The target is a universal stress protein from Rhodanobacteraceae: MHRESTEAQPKSLFRHLLLPIDGSDLSLRAFSMGLELAKTFDAKVLALHVVPPFNSFAYMTELLAATELSFSQQAVQTASRYLDEAKALAKAAQVPCECHYAFGERPHQAILDAVNEHHCDLIVMATHGWHGLNRLMLGSETQKVLLQSKIPVLVCR

The starting binder is a nanobody, numbered sequentially along its chain: QLQLVESGGGLVQAGGSLRLSCTASGFTSLMGWFRQGPGKEREFVASIGSPVGITYYADSVKGRFTISRDNAKNTLYLQMNSLKSEDTAVYYCAASKLISSDSVRDQDGYYYWGKGTRVTVSS

Predicted starting complex, target first:
């Protein structure tokens, strides 16, 4: 069934990496770094896309219920596209990858929830999201993850 | 910890209707219903994503059951119409804070479960 060893094997430093993605070039580079780390540690990865809340573009929240349904369907299609790309990269790297998405008003909380649900032991994420900040500032969601995470976080520039 | 509480089960005649409810103690991205009939394995019934999301139905209930949710109340509903004796089961509310792209119909994609509510359809 499995090989038995008479010597204790050292534990891998990391065994299950959480890799958030948002479709930006920076998040893709962070994801690729995460895959290289997973290869190094013989670890598996969870690719996670957090769909931003409909009202995160807040200014014109008077848009109709039909618009909200259309937005939700488009958001799921966008998430599927990003996660299909992530899965393809992971397959090419021969890294086991599960792909998930979440709806959430607070993307940092979805990331932390994923850590707890899936028992991740490292988060690898970009300094900021879709719209670049100046290169000396962290994105607000990355800052919140850093402040609240109980596991190591690797932030990629 | 997220808690799920079902209600609305009971005895109903074949051809009748019943509405199940499930209240979640917090936000979820995916909620659904599974059921387990006597001597059978738990099977998928329906699911819905948040906020106003895509619905999925088992073929055996499509057209007869309608899943919906009220995000303000964190409450999931299952309207069951044209009930048949084979719908007799314990119905479980299930949820996840994440949605697996491959397993919205699979119980392994759901991480929080209610205790279940019994539905009996008499002939």

All structures and binding outcomes here are computed predictions, not measurements.

Swapping in Ser50 to Leu and Leu98 to Met is predicted to leave the nanobody a weaker binder. Position 50 only grazes target Phe103 either way, and Met98 lies against the same target residues as leucine did: Leu48, His100, Ala114 and His118. Binder Asp102 loses its salt bridge to target Lys87, which may contribute, but neither substitution can be singled out. The starting design remains the baseline.

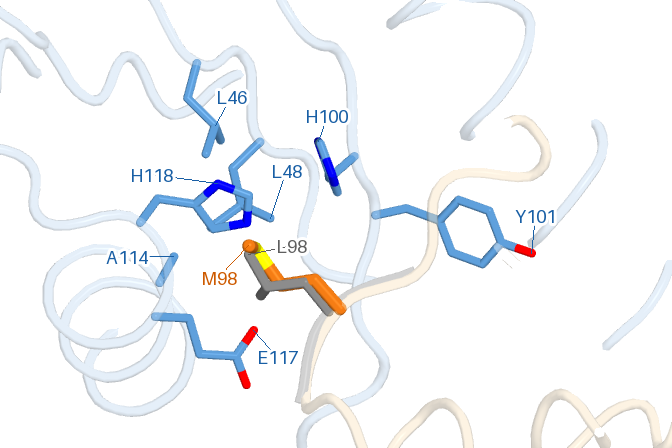
Leu98 to Met, with the old side chain in gray, the new one in orange, and target residues including Leu48, His100 and His118 in blue. Throughout, dashed lines are the polar contacts of just the one model drawn; a bond that most other predictions lack is treated as absent in the text.

The mutant bearing Lys97 to Arg and Asp108 to Arg is expected to stick to the target better than the baseline. Arg97 keeps lysine's salt bridge to target Asp113 and its backbone hydrogen bond to target Glu117, and now also rests against that glutamate. Binder Ile54 picks up target Ser72. Position 108 makes no lasting contact before or after, so Arg97 is the easier explanation, though an unproven one. Both substitutions carry forward.

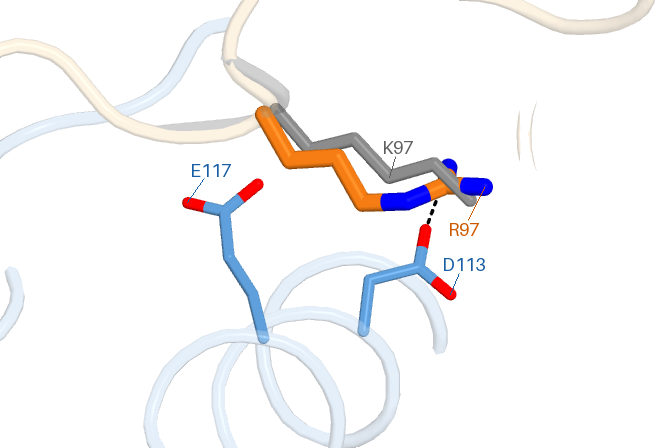
Lys97 to Arg beside target Asp113 and Glu117.

Changing Ser50 to Val and Ile99 to Val hurts predicted binding. Val99 preserves the backbone pairing with target Tyr101 but, a carbon shorter than isoleucine, no longer reaches target Phe103. Val50 also has less contact with that ring than serine had. Leaving a hydrophobic ring less covered is a plausible cost, and the baseline stands.

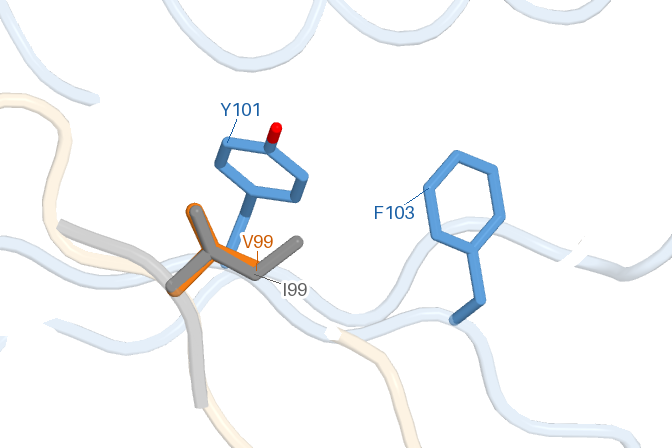
Ile99 to Val with target Tyr101 and Phe103.

Substituting Leu98 to Thr makes the nanobody a far stronger binder in the model. Leucine sat among target Leu46, Leu48, His100, Ala114 and His118 without hydrogen bonding to any of them. Threonine still touches target Leu48, His100 and Ala114, while hydrogen bonding to target His100, Glu117 and His118 and adding a backbone bond to Glu117. Nearby, binder Ser101 pairs with the backbone of target Cys99, and binder Ser96 gives up its bond to target Glu117.

The pocket has both greasy and polar walls, and threonine's methyl and hydroxyl groups seem to offer something to each. Thr98 joins the baseline.

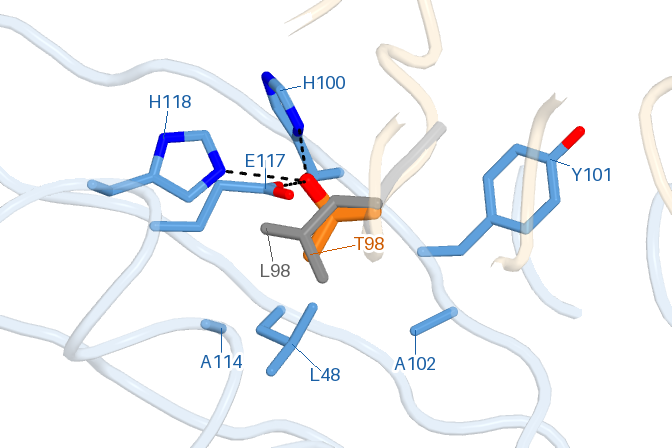
Leu98 to Thr among target Leu48, His100, Ala114, Glu117 and His118.

With Thr98 to Leu and Ser101 to Glu, the binder is predicted to hold the target far less well than the baseline. Leucine returns to its nonpolar contacts, and threonine's hydrogen bonds disappear. Binder Glu101 trades the bonds to target Cys99 for one to target Tyr101. Given the effect of Thr98 alone, undoing it probably explains much of the drop.

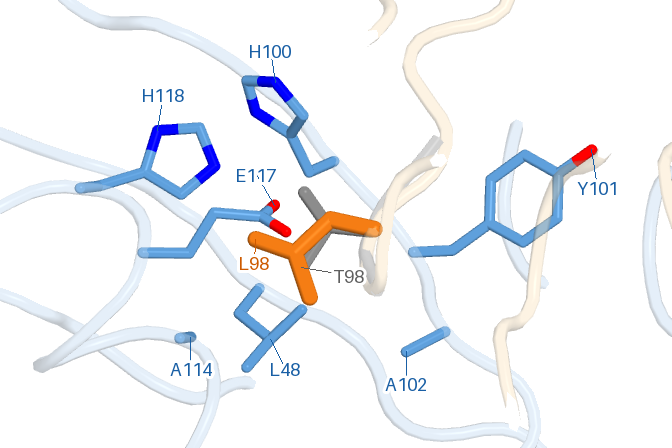
Thr98 to Leu, with target His100, Glu117 and His118 nearby.

Combining Thr98 to Val with Ile99 to Val sharply reduces modelled binding. Valine has nearly threonine's shape but no hydroxyl, so Val98 touches target His100, Ala114 and His118 without forming hydrogen bonds. Val99 again falls short of target Phe103. The result suggests that shape alone is not enough at position 98, although both substitutions may contribute.

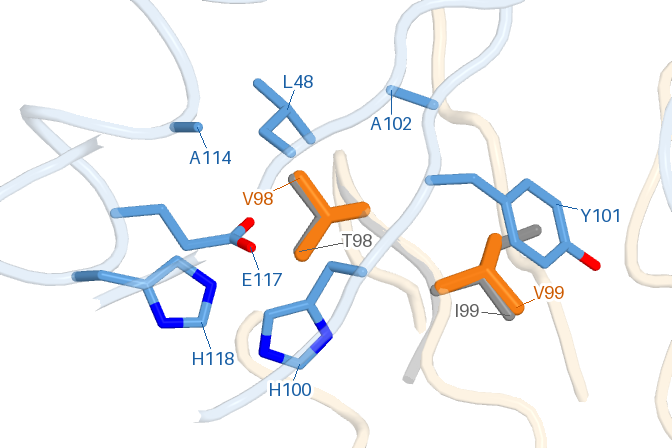
Thr98 to Val and Ile99 to Val near target His100, Tyr101, Glu117 and His118.

Introducing Gly49 to Asn and Arg97 to Tyr yields a stronger predicted binder. Asn49 settles against target Phe103, which glycine hardly reached. Tyr97 gives up the salt bridge to target Asp113, but lies against both that residue and target Glu117 and keeps the backbone bond to the latter. The added surface contact may outweigh the lost charge pair and binder Ser101's lost bonds to target Cys99. Both substitutions enter the baseline, with their separate shares unknown.

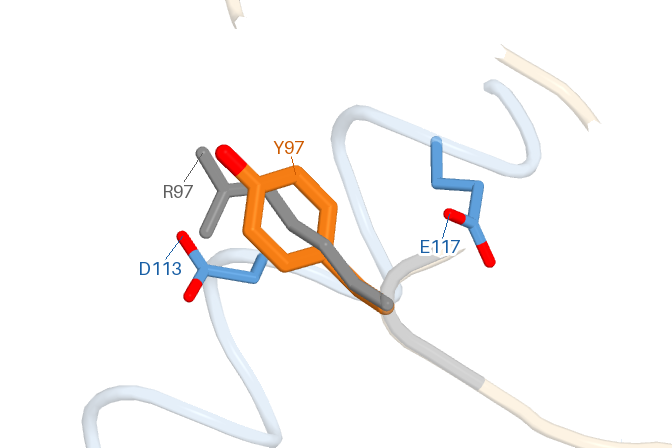
Arg97 to Tyr next to target Asp113 and Glu117.

The mutant carrying Ser29 to Asn and Ile99 to Val is computed to stick worse than the baseline. Asn29 retains serine's hydrogen bond to the backbone of target Phe103 and presses against target Ala102 and Phe103. However, binder Phe27, Asn49 and Val99 all lose contact with Phe103. A larger residue at 29 may displace its neighbors just as the shorter one at 99 withdraws.

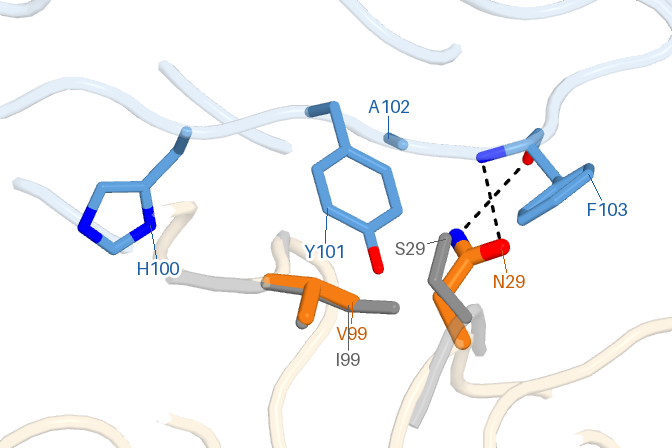
Ile99 to Val and Ser29 to Asn along target His100 through Phe103.

Pairing Ser29 to Asn with Ser101 to Val hurts binding in the prediction. Val101 gains contacts with target Leu83, Cys99 and Tyr101, plus a backbone bond to Cys99, where serine only skimmed the surface. Yet Asn29 again moves against target Ala102 and Phe103, and binder Phe27 again comes away from Phe103. That recurring loss casts suspicion on position 29.

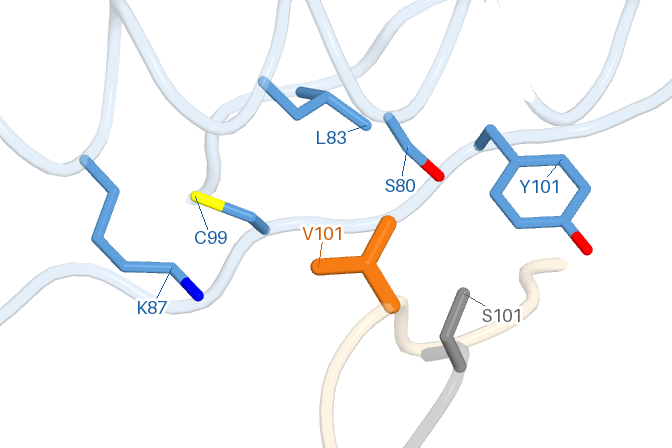
Ser101 to Val with target Leu83, Lys87, Cys99 and Tyr101.

Swapping in Tyr97 to Arg and Ile99 to Val is expected to leave an about equally good binder. Arg97 restores the salt bridge to target Asp113, while Val99 loses target Phe103. New hydrogen bonds, from binder Asn49 to target Tyr101 and from binder Ser101 to target Cys99, may compensate. Valine at 99 is thus tolerated in this setting, and tyrosine's advantage over arginine at 97 is uncertain. The baseline keeps Tyr97 and Ile99.

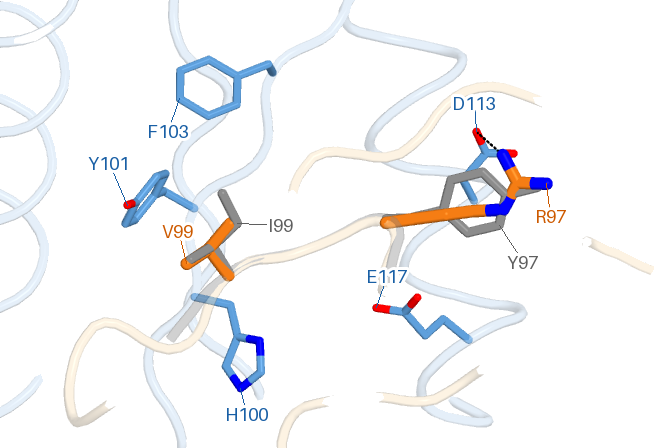
Tyr97 to Arg and Ile99 to Val with target Tyr101, Phe103, Asp113 and Glu117.

The binder bearing Val52 to Leu and Tyr97 to Trp is predicted to stick far worse than the baseline. Val52 rested on target Glu68 and Leu69 in a helix, whereas the longer leucine shifts to target Ser72 and Phe103. Trp97 makes the same contacts as tyrosine. Leaving that part of the helix could be costly, but the bulkier ring at 97 cannot be ruled out.

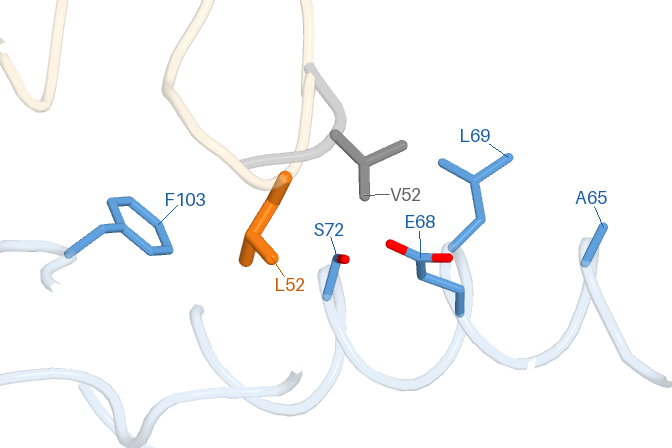
Val52 to Leu among target Glu68, Leu69, Ser72 and Phe103.

The Thr98 to Gln change greatly weakens computed binding. Glutamine still hydrogen bonds to target His100, Glu117 and His118, but the backbone bond to Glu117 is gone, and binder Ser100 slips off target His100. Polarity alone appears insufficient here. The longer side chain probably reaches those partners only by shifting the loop that carries it.

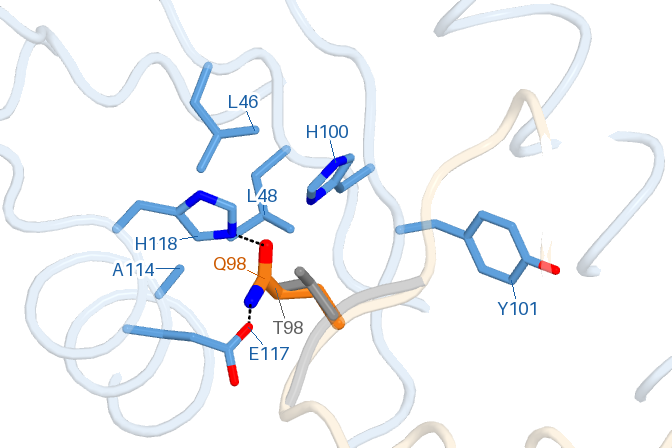
Thr98 to Gln surrounded by target Leu48, His100, Glu117 and His118.

On its own, Ser101 to Val leaves the nanobody about as good a binder in the model. Valine again meets target Leu83, Cys99 and Tyr101 and bonds to the backbone of Cys99, while binder Asp102 forms a salt bridge with target Lys87. These extra contacts bring no clear benefit, so Ser101 stays. The result also points to Asn29 as the liability when the two were paired.

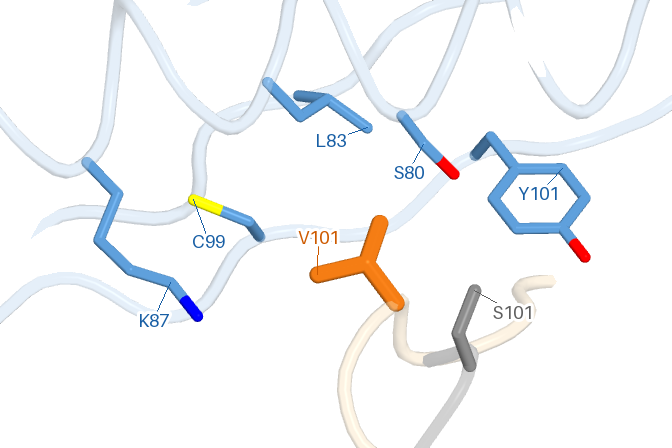
Ser101 to Val near target Ser80, Leu83, Cys99 and Tyr101.

The mutant with Tyr97 to Ala is expected to hold on less well than the baseline. The backbone bond to target Glu117 survives, since it needs no particular side chain, but alanine's methyl cannot cover target Asp113 and Glu117 as the ring did. This suggests that the side chain at 97 contributes in its own right.

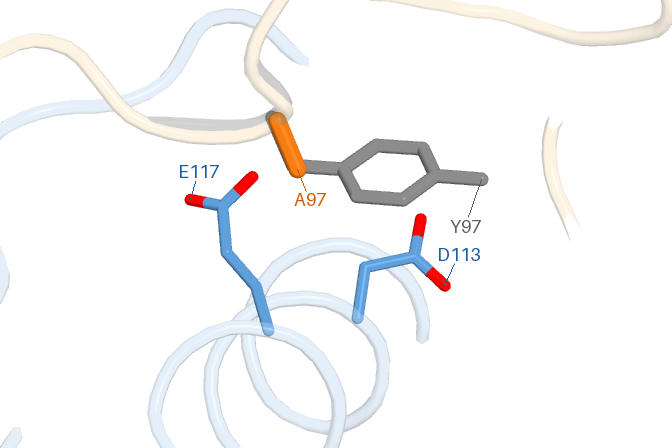
Tyr97 to Ala opposite target Asp113 and Glu117.

Changing Ile54 to Val and Tyr97 to Trp badly hurts predicted binding. Val54 still touches target Gln73, and Trp97 retains tyrosine's contacts with target Asp113 and Glu117, so the contacts do not explain the drop. Both mutants containing Trp97 fall steeply, which makes tryptophan suspect, though neither tests it alone.

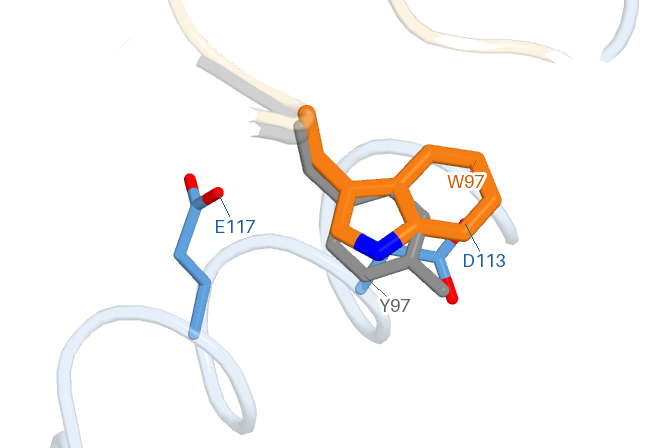
Tyr97 to Trp alongside target Asp113 and Glu117.

Putting in Tyr97 to Arg and Thr98 to Tyr is predicted to give a far weaker binder. The modelled complex is too uncertain for its contacts to be read. Since arginine has been acceptable at 97, the likelier problem is a large aromatic ring at 98, in a pocket that suits compact threonine.

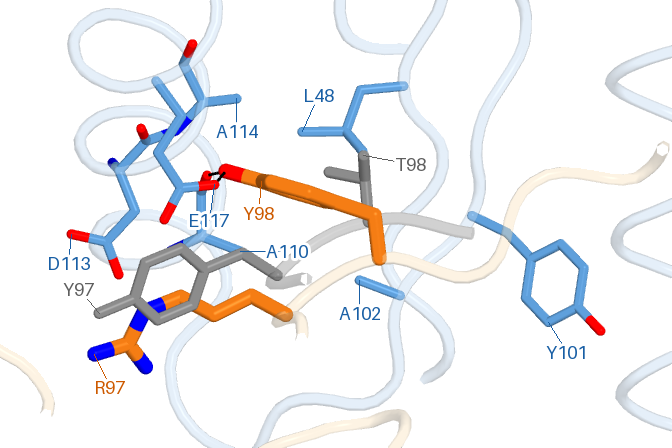
Thr98 to Tyr and Tyr97 to Arg with target Leu48, Asp113, Ala114 and Glu117.

The binder bearing Ser29 to Glu sticks far worse than the baseline in the prediction. Glu29 keeps the hydrogen bond to the backbone of target Phe103 and adds contact with target Ala102 and Phe103, but binder Phe27 and Asn49 both lose their hold on Phe103. This echoes asparagine and suggests crowding, perhaps made worse by bringing a charge close to a hydrophobic patch.

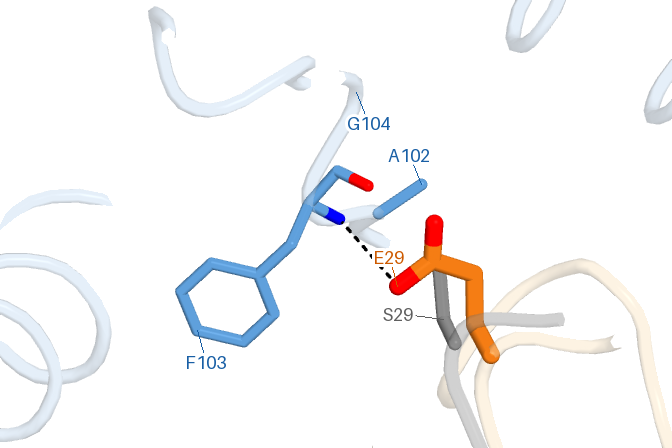
Ser29 to Glu beside target Ala102, Phe103 and Gly104.

Together, Ser29 to Met and Thr98 to Ile severely hurt modelled binding. Met29 touches target Ala102 and Phe103 but lacks serine's hydrogen bond, and binder Phe27 once more loses Phe103. Ile98 makes broad nonpolar contact in the pocket and keeps the backbone bond to target Glu117, yet cannot supply threonine's side-chain hydrogen bonds. Both substitutions replace a small hydroxyl-bearing residue with a larger greasy one, and either could be costly.

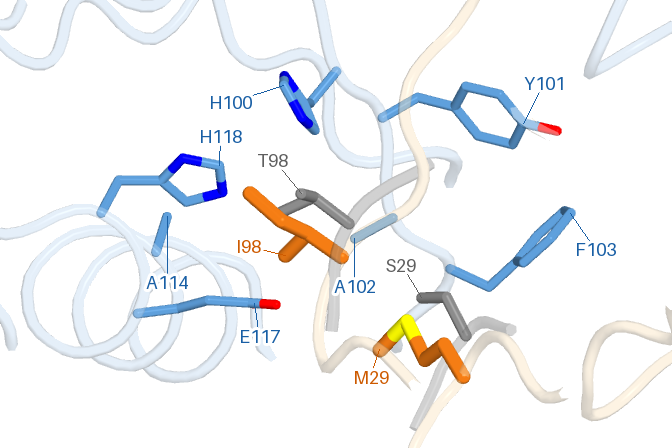
Thr98 to Ile and Ser29 to Met with target His100, Phe103, Glu117 and His118.

The best design overall carries Gly49 to Asn, Lys97 to Tyr, Leu98 to Thr and Asp108 to Arg. Its interface is modelled with confidence, and it is predicted to bind far better than the starting nanobody.

Its sequence is: QLQLVESGGGLVQAGGSLRLSCTASGFTSLMGWFRQGPGKEREFVASINSPVGITYYADSVKGRFTISRDNAKNTLYLQMNSLKSEDTAVYYCAASYTISSDSVRDQRGYYYWGKGTRVTVSS

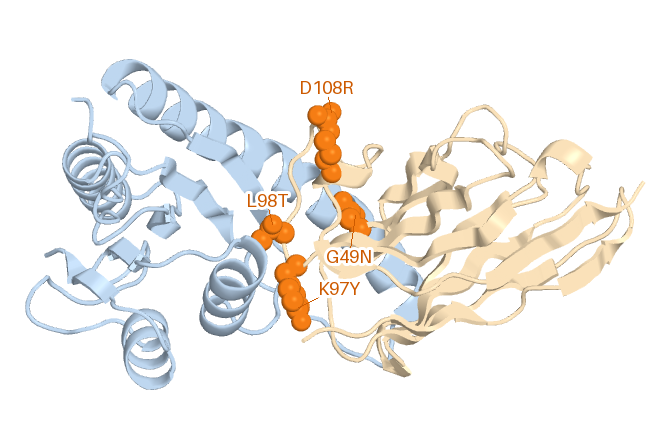
The final complex, with the target in pale blue, the binder in pale orange, and side chains that differ from the start as orange spheres.

Against this target, the predictions most clearly favor a small, hydrogen-bonding side chain at binder position 98. Threonine fits against target Leu48 and Ala114 while bonding to target His100, Glu117 and His118, and designs with nonpolar or longer residues there fare much worse. At binder position 97, they favor a side chain that reaches target Asp113 and Glu117. Tyrosine and arginine both serve, alanine gives up useful contact, and tryptophan looks risky.

The other focus is target Phe103, surrounded by binder Phe27, Asn49, Pro51 and Ile99. The predictions favor a small serine at binder position 29, which bonds to the target backbone, whereas every larger replacement tried costs Phe27 its contact. Binder position 99 pairs with the backbone of target Tyr101, and isoleucine is the safer choice because it also reaches Phe103. Binder Val52 and Ile54 are worth keeping against the target helix bearing Glu68, Leu69 and Gln73, though that evidence comes only from paired substitutions. Avoid adding bulk just to gain contacts: it brings no predicted benefit with valine at binder position 101, and goes with weaker predicted binding at 29 and 98.